Mutating a nanobody against a DUF982 protein

The target is a DUF982 domain-containing protein from Mesorhizobium liriopis, and the sequence used here may be one domain of it. The binding site centres on strands near its N-terminus, together with its C-terminal tail. The binder is a 125-residue nanobody that reaches this site with its three variable loops, CDR1, CDR2 and CDR3.

Target sequence: MEHLSFHTPLVIFARDPSEVVLISTVAEALAFLFVRAQREDNRHWKAALESCRIAELGRGTTTAARSTFVAAIRQAGMLVDVNLAAI

Starting nanobody: QVQLQESGGGLVQAGGSLRLSCAASGRTFSYVAMGWFRQAPGKEREFVAAIVRITGATKYVDSVKGRFTISRDNSKNTVYLEMNSLKPEDTAVYYCGALKYVNLDNVPPENVDYWGQGTQVTVSS

Co-folded model of the target and the binder:
């Protein structure tokens, strides 16, 4: 749903060089988290999944989902650009 | 929605040069890379060159390496394809594409999210 869009999209530079992904919505963030699933004991990954899920249920915010997602991506060692619109 | 407008195609003699442009409009924060593809009569659309918007990293198909240069001007949301030492085999409709995901190791046409309408390039002997 369009109401679950991040205010500003995210650009992820994935681990293998030259791989770049745009994430603009909670649904896209969830898909990324599922496709690149981490070990079960990864606290940041679990927090991002939970925050994104809560936002989908209407009990959380897209801002919280975005923030927890960015934290999870950075903790996993990937570069993330939070300011695509500034280019 | 992103709209792509190609320009700069035309007829040129073998050994000549052309510069293609692709201007993006609309929600221009909706892609991370742009590329050029081409389709000769009776052939499938093939990758020519791509550039990552933020880093400027590029990739070319081997047959155009050293002859074609892709570049971008992010302030104009435009990418360019400078084509030098043109050969009759370069004759094709050239398409601009924008991508929400790119892996420069493999940029197939199926990964393109937004297409332009194409511009004809004809190289005569």
């Amino acid at each position: 749903m369009e109401h679950l869009s991040f205010h500003t999209p995210l650009v992820i530079f994935a681990r293998d060089p030259s791989e770049v992904v745009l994430i603009s919505t909670v649904a896209e963030a969830l898909a990324f988290l599922f496709v690149r699933a981490q070990r079960e004991d990864n606290r940041h990954w679990k927090a991002a999944l939970e925050s994104c899920r809560i936002a989908e249920l209407g009990r959380g915010t897209t801002t919280a989902a975005r923030s927890t997602f960015v934290a999870a991506i950075r903790q996993a060692g990937m570069l993330v650009d939070v300011n695509l619109a500034a280019i | 929605q992103v709209q792509l407008q190609e320009s700069g195609g035309g007829l040129v003699q073998a050994g000549g040069s052309l510069r293609l442009s692709c201007a993006a409009s609309g929600r221009t924060f909706s892609y991370v890379a742009m590329g050029w593809f081409r389709q000769a009569p009776g052939k499938e659309r093939e990758f020519v060159a791509a550039i990552v918007r933020i880093t400027g990293a590029t990739k070319y198909v081997d047959s155009v390496k050293g002859r074609f240069t892709i570049s971008r001007d992010n302030s104009k949301n435009t990418v360019y394809l400078e084509m030098n030492s043109l050969k009759p085999e370069d004759t094709a409709v050239y398409y601009c594409g924008a991508l929400k995901y790119v892996n420069l190791d493999n940029v197939p046409p199926e990964n393109v999210d937004y297409w332009g309408q194409g511009t004809q390039v004809t190289v005569s002997s």

All structures and binding effects described here come from computation, not from measurement. Residues are numbered sequentially along each chain, without an antibody numbering scheme. Every mutation is in the binder, and each candidate is built on and compared with the baseline, the best design so far.

1. The mutation p.Leu104Val changes a CDR3 residue that rests against target Ser18 and shares a backbone hydrogen bond with it. Predicted binding is weaker, and the starting design remains the baseline. The candidate cannot be placed reliably on the target, so its contacts are unknown. Valine is shorter and branches closer to the backbone, which may suit this position less well.

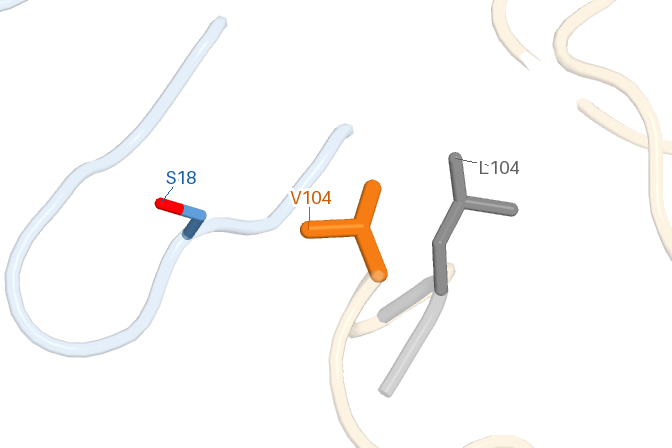
Close-up of p.Leu104Val beside target Ser18, with the old side chain in gray, the new one in orange and the target in blue. Dashes in these pictures mark polar contacts in a single prediction; only those that persist from model to model count as bonds in the text.

2. In CDR2, p.Thr55Asn replaces a threonine lying against target Phe13. The modelled interface improves greatly, and this candidate becomes the baseline. Asparagine keeps the Phe13 contact and adds a hydrogen bond to the backbone of target Pro17, probably because its amide reaches farther than threonine's hydroxyl. In CDR3, target Arg15 also gains a hydrogen bond with binder Asn103 and a salt bridge with binder Asp105.

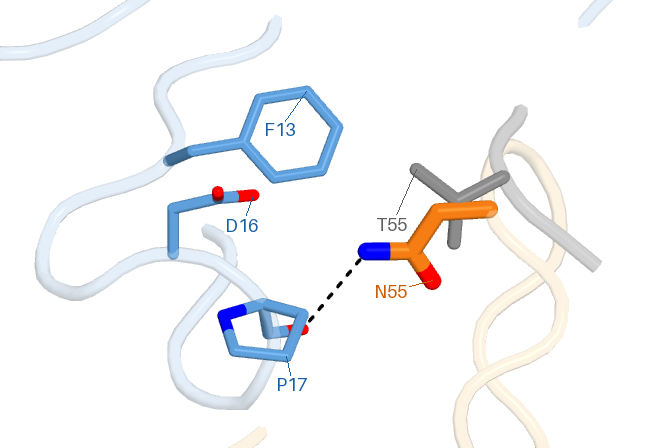
Close-up of p.Thr55Asn with target Phe13, Asp16 and Pro17.

3. Two CDR2 neighbours change in p.Arg53Ile/p.Ile54Leu. Arg53 only grazes target Ile87, while Ile54 contacts target Val11, Phe13 and Ile87. The result is a predicted gain, and both mutations enter the baseline. Ile53 has no lasting target contact, Leu54 keeps Val11 and Phe13, and binder Val32 now also reaches target Val21. The loop may sit better on this hydrophobic patch, but neither mutation can be credited alone.

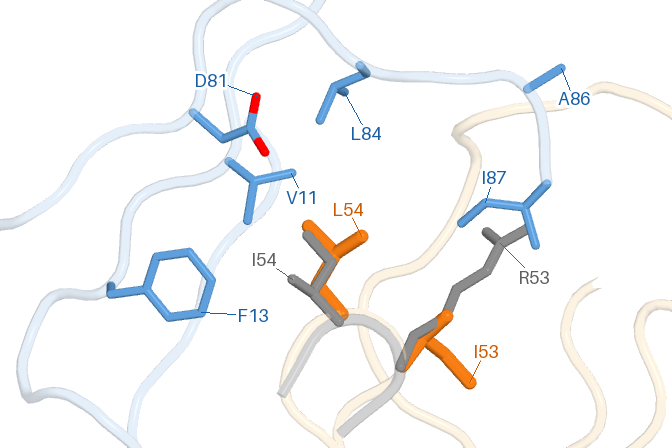
Close-up of p.Arg53Ile/p.Ile54Leu with target Val11, Phe13, Leu84 and Ile87.

4. The pair p.Asn55Thr/p.Tyr101Asn alters CDR2's link to target Phe13 and Pro17, and a CDR3 tyrosine that lies over target Glu19 and Val21 and hydrogen-bonds to Glu19. The modelled interface deteriorates, so neither mutation is kept. Thr55 loses the Pro17 bond, while Asn101 keeps Val21 and bonds to the backbone of target Leu22 but gives up Glu19. Undoing the gain of candidate 2 could explain the loss, leaving the effect at position 101 unresolved.

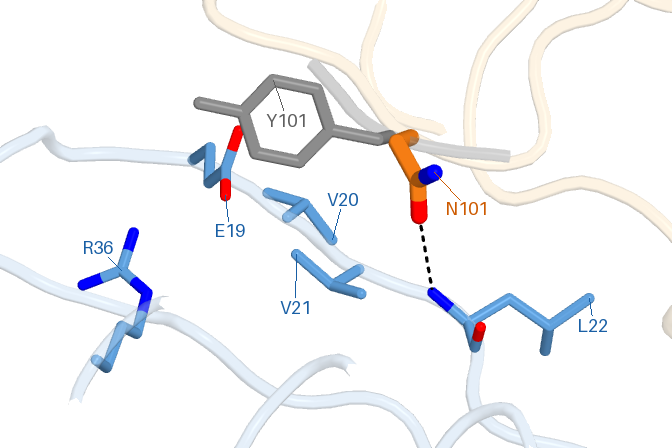
Close-up of p.Tyr101Asn with target Glu19, Val21 and Leu22.

5. With p.Val102Asn, an amide replaces a CDR3 valine that nestles against target Val20 and pairs with its backbone. This is predicted to impair binding severely, and the baseline stands. No dependable binding arrangement emerges. A likely cause is that a polar side chain makes a poor partner for the nonpolar Val20.

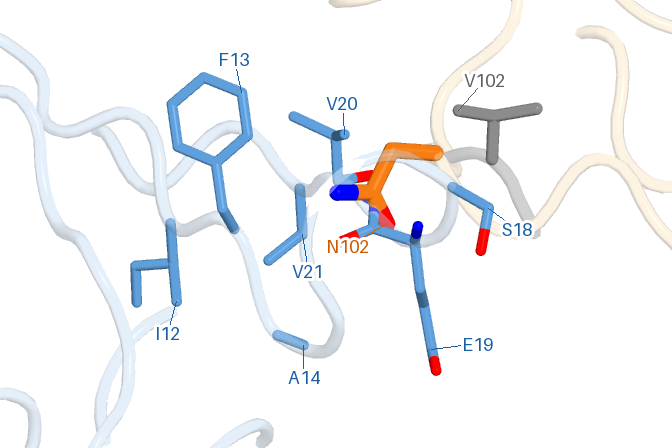
Close-up of p.Val102Asn, laid onto the baseline's pose, with target Phe13, Glu19, Val20 and Val21.

6. In CDR1, p.Phe29Leu exchanges the ring that contacts target Leu84 for an aliphatic side chain. Predicted binding is about the same, and Phe29 stays. Leucine holds on to Leu84 and also meets target Ala86, suggesting that this tail contact does not need an aromatic ring.

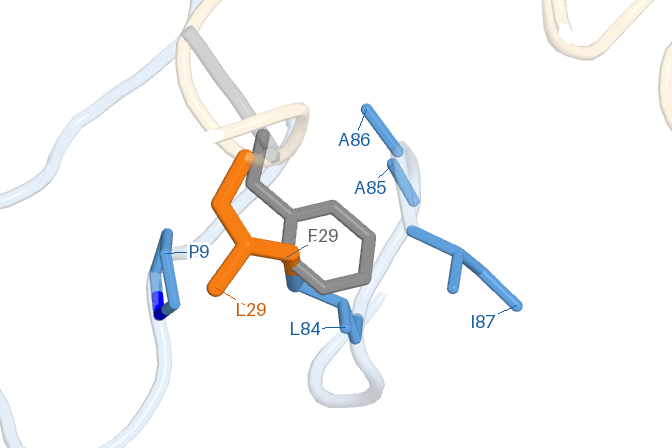
Close-up of p.Phe29Leu with target Leu84, Ala86 and Ile87.

7. The mutation p.Val102Leu lengthens the CDR3 side chain facing target Val20. A large predicted loss follows, and the candidate is dropped. The backbone bond survives, but the side-chain contact with Val20 goes, and binder Asn55 loses both target Phe13 and its bond to Pro17. Hydrophobicity alone seems insufficient, since the bulkier leucine may nudge the neighbouring loop out of place.

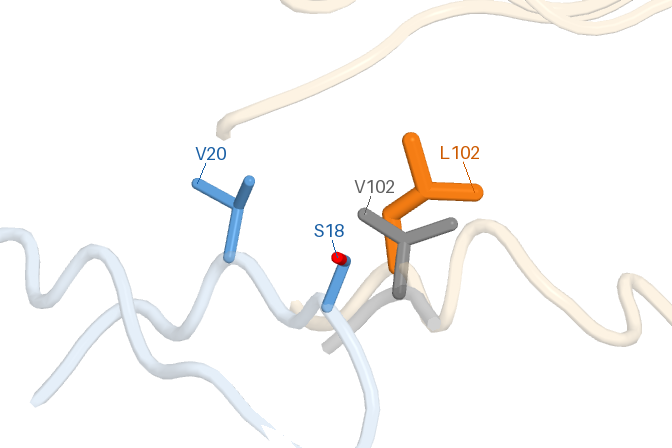
Close-up of p.Val102Leu with target Ser18 and Val20.

8. Next, p.Val32Ser changes a CDR1 valine that sits among target Val11, Val20, Val21 and Leu22. Predicted binding is much weaker, so valine is retained. Serine reaches only Val20, and a new salt bridge from binder Lys100 to target Glu28 does not make up the difference. A small polar side chain probably leaves this hydrophobic cluster underfilled.

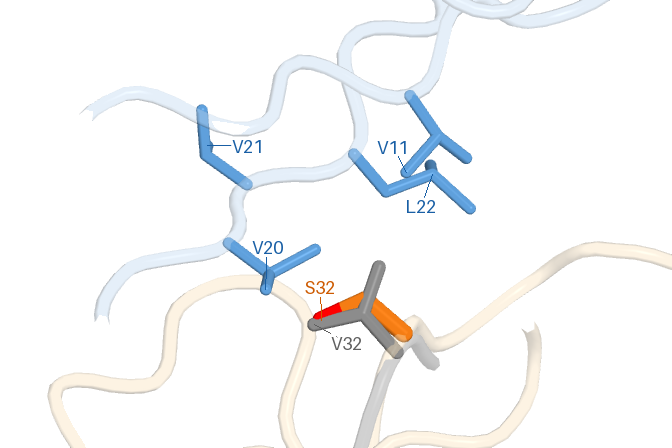
Close-up of p.Val32Ser with target Val11, Val20, Val21 and Leu22.

9. The CDR1 pair p.Phe29Met/p.Ser30Ala replaces the ring against target Leu84 and a serine that just brushes target Leu22. The modelled interface is essentially no better or worse, and the baseline is unchanged. Met29 still meets Leu84, and Ala30 remains marginal. As in candidate 6, another nonpolar side chain appears able to stand in for phenylalanine.

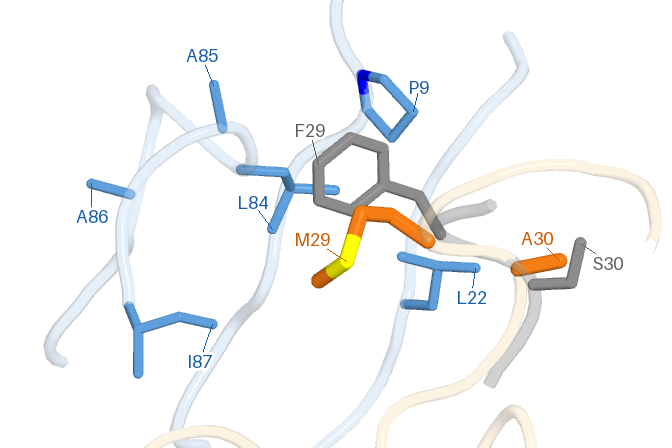
Close-up of p.Phe29Met/p.Ser30Ala with target Leu22, Leu84 and Ile87.

10. In p.Val52Ala/p.Ala57Ser, the CDR2 residues resting on target Val20 and Pro17, respectively, change together. The modelled interface deteriorates sharply, and both mutations are discarded. Each new side chain makes only glancing contact with its partner. Less bulk at 52 and more polarity at 57 could each loosen nonpolar packing, but their shares cannot be separated.

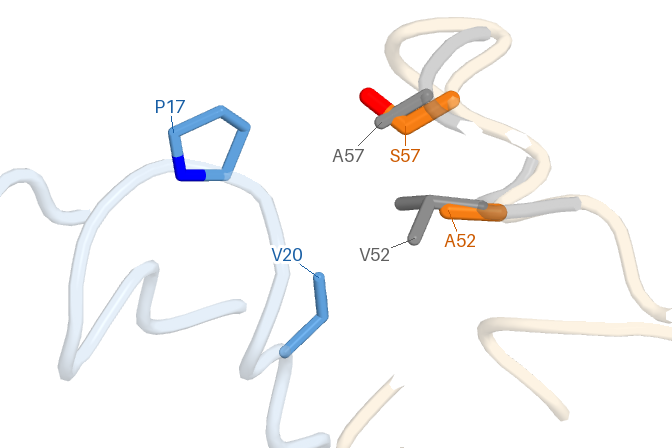
Close-up of p.Val52Ala/p.Ala57Ser with target Pro17 and Val20.

11. The mutation p.Val32Lys puts a long, charged side chain where CDR1 meets target Val11, Val20, Val21 and Leu22. It is predicted to impair binding greatly and is not carried forward. The complex has no trustworthy geometry to inspect. Lysine would presumably crowd the cluster and bury a charge among nonpolar groups.

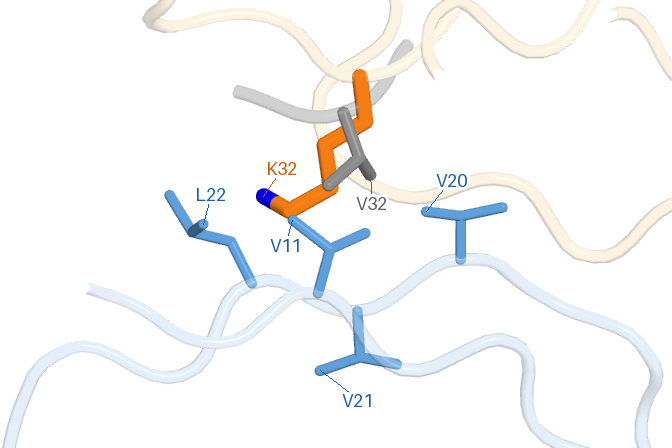
Close-up of p.Val32Lys with target Val11, Val20, Val21 and Leu22.

12. The combination p.Tyr31Phe/p.Ile53Thr changes a CDR1 tyrosine that skims target Leu22 and a CDR2 isoleucine with no persistent target contact. The predicted loss is large, leaving the baseline in place. Both positions stay peripheral, yet binder Val32 loses target Val21 and binder Asn55 loses its bond to target Pro17. The mutated residues' own contacts do not explain this, though an effect on loop shape is possible.

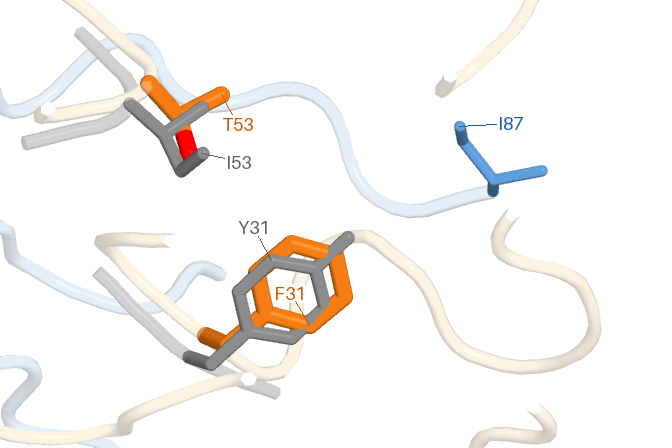
Close-up of p.Tyr31Phe/p.Ile53Thr with target Ile87.

13. In CDR2, p.Ala57Gly removes the methyl group that leans on target Pro17. Predicted binding is far weaker, and alanine stays. Glycine keeps no stable contact with the target. The methyl probably matters for packing against the proline ring, and glycine may also make the loop more flexible.

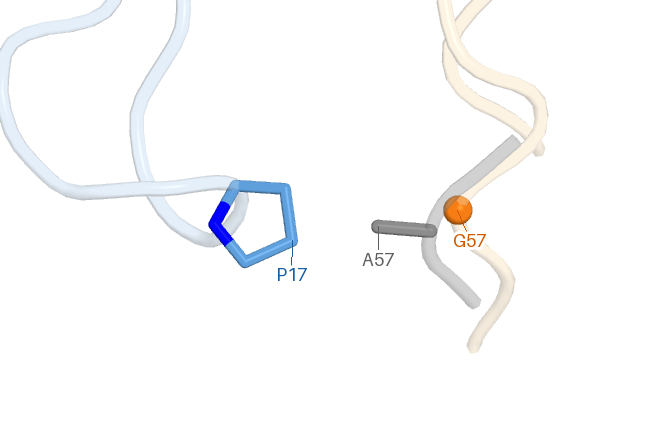
Close-up of p.Ala57Gly with target Pro17.

14. Charges arrive with p.Phe29Glu/p.Leu54Arg, replacing CDR1's contact with target Leu84 and CDR2's with target Val11 and Phe13. The modelled interface deteriorates, so the baseline holds. Glu29 leaves Leu84, while Arg54 abandons Val11 and Phe13 to touch Leu84 and form a salt bridge with target Asp81. The new ion pair apparently fails to repay the hydrophobic packing lost across the two positions.

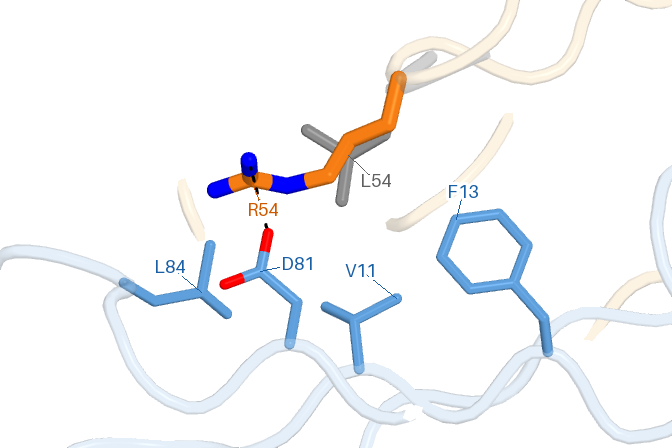
Close-up of p.Leu54Arg with target Val11, Phe13, Asp81 and Leu84.

15. The pair p.Val32Thr/p.Val102Thr swaps a methyl for a hydroxyl in both the CDR1 valine at the target's hydrophobic cluster and the CDR3 valine against target Val20. Predicted binding is weaker, and both valines are kept. Thr32 loses target Val11, and Thr102 retains the backbone bond to Val20 without the side-chain packing. The loss is milder than with the other substitutions at either position, perhaps because threonine preserves valine's shape.

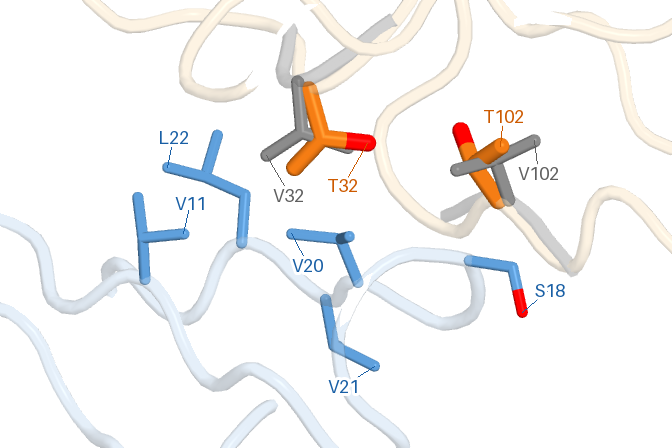
Close-up of p.Val32Thr/p.Val102Thr with target Val11, Val20, Val21 and Leu22.

16. With p.Ser30Glu/p.Asn55His, the changes fall on a CDR1 serine at the fringe of target Leu22 and the CDR2 asparagine engaging target Phe13 and Pro17. Together they bring a large predicted loss and are set aside. Glu30 stays marginal, His55 touches Phe13 without bonding to Pro17, and binder Phe29 slips off target Leu84. The missing hydrogen bond is a plausible cause, although the glutamate may contribute.

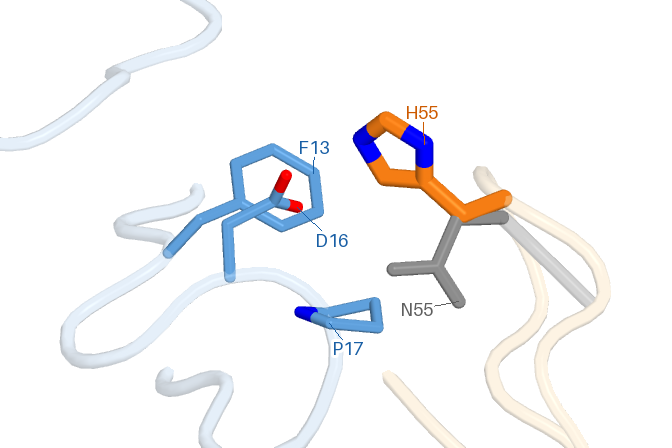
Close-up of p.Asn55His with target Phe13, Asp16 and Pro17.

17. The mutation p.Asn55Asp turns the amide that meets target Phe13 and bonds to Pro17 into a similarly sized carboxylate. The modelled interface deteriorates markedly, and asparagine remains. Asp55 hardly reaches either residue, and binder Ala57 and Asn103 lose their links to target Pro17 and Arg15, respectively. The likely reason is that a carboxylate cannot donate a hydrogen bond to a backbone carbonyl, and nearby target Asp16 may repel it.

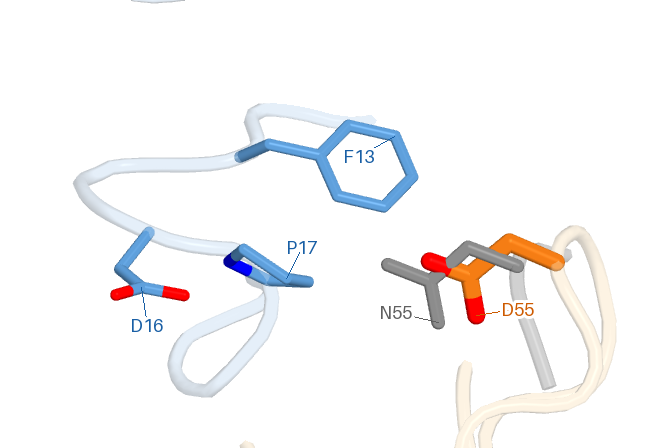
Close-up of p.Asn55Asp with target Phe13, Asp16 and Pro17.

18. In CDR3, p.Leu104Gln/p.Asp105His replaces the leucine paired with target Ser18 and the aspartate salt-bridged to target Arg15. This is predicted to impair binding heavily, and the baseline is retained. The candidate's position on the target is too uncertain to assign contacts. Losing the negative charge, the leucine's packing or both could be responsible.

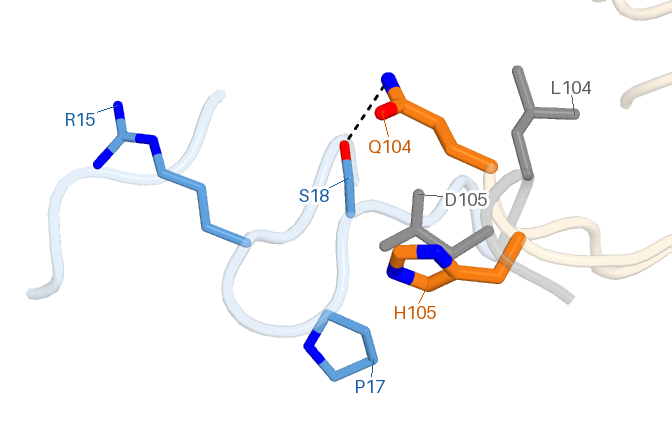
Close-up of p.Leu104Gln/p.Asp105His with target Arg15, Pro17 and Ser18.

19. The pair p.Leu54Phe/p.Asn103Thr alters the CDR2 leucine against target Val11 and Phe13, and the CDR3 asparagine that lies along target Glu19 and hydrogen-bonds to Arg15. Predicted binding is much weaker, and neither mutation is adopted. No convincing complex is obtained. The ring may be too bulky, or threonine too short to reach Arg15, but neither idea is tested separately.

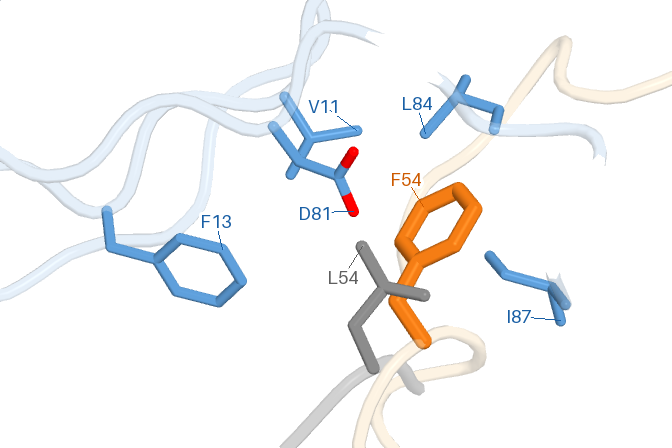
Close-up of p.Leu54Phe with target Val11, Phe13, Leu84 and Ile87.

The best design overall is candidate 3, carrying p.Arg53Ile/p.Ile54Leu/p.Thr55Asn. Its predicted binding is much stronger than the starting nanobody's, and its modelled interface is moderately confident.

Final nanobody: QVQLQESGGGLVQAGGSLRLSCAASGRTFSYVAMGWFRQAPGKEREFVAAIVILNGATKYVDSVKGRFTISRDNSKNTVYLEMNSLKPEDTAVYYCGALKYVNLDNVPPENVDYWGQGTQVTVSS

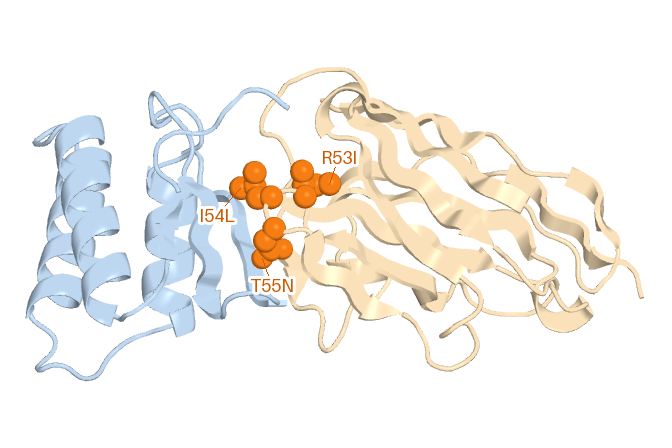
The whole final complex, with the target in pale blue, the binder in pale orange and the side chains that differ from the start as orange spheres.

For this target, the predictions favor a CDR3 whose backbone pairs with the exposed strand, through binder Lys100, Val102 and Leu104 opposite target Leu22, Val20 and Ser18. They favor compact nonpolar side chains around that pairing: valine at binder positions 32 and 102, and alanine at 57 against target Pro17. Leucine is preferred to valine at 104, and Val52 and Leu54 are worth keeping, although the evidence for those two comes from paired mutations. Binder position 29 accepts phenylalanine, leucine or methionine against target Leu84.

The clearest polar preference is asparagine at binder position 55, bonding to the target's backbone at Pro17. Binder Asn103 and Asp105 engage target Arg15, and binder Tyr101 engages target Glu19, though none is tested alone. The predictions argue against polarity, charge or extra bulk at the central valines, an acid at 55, glycine at 57, and giving up hydrophobic packing for a salt bridge.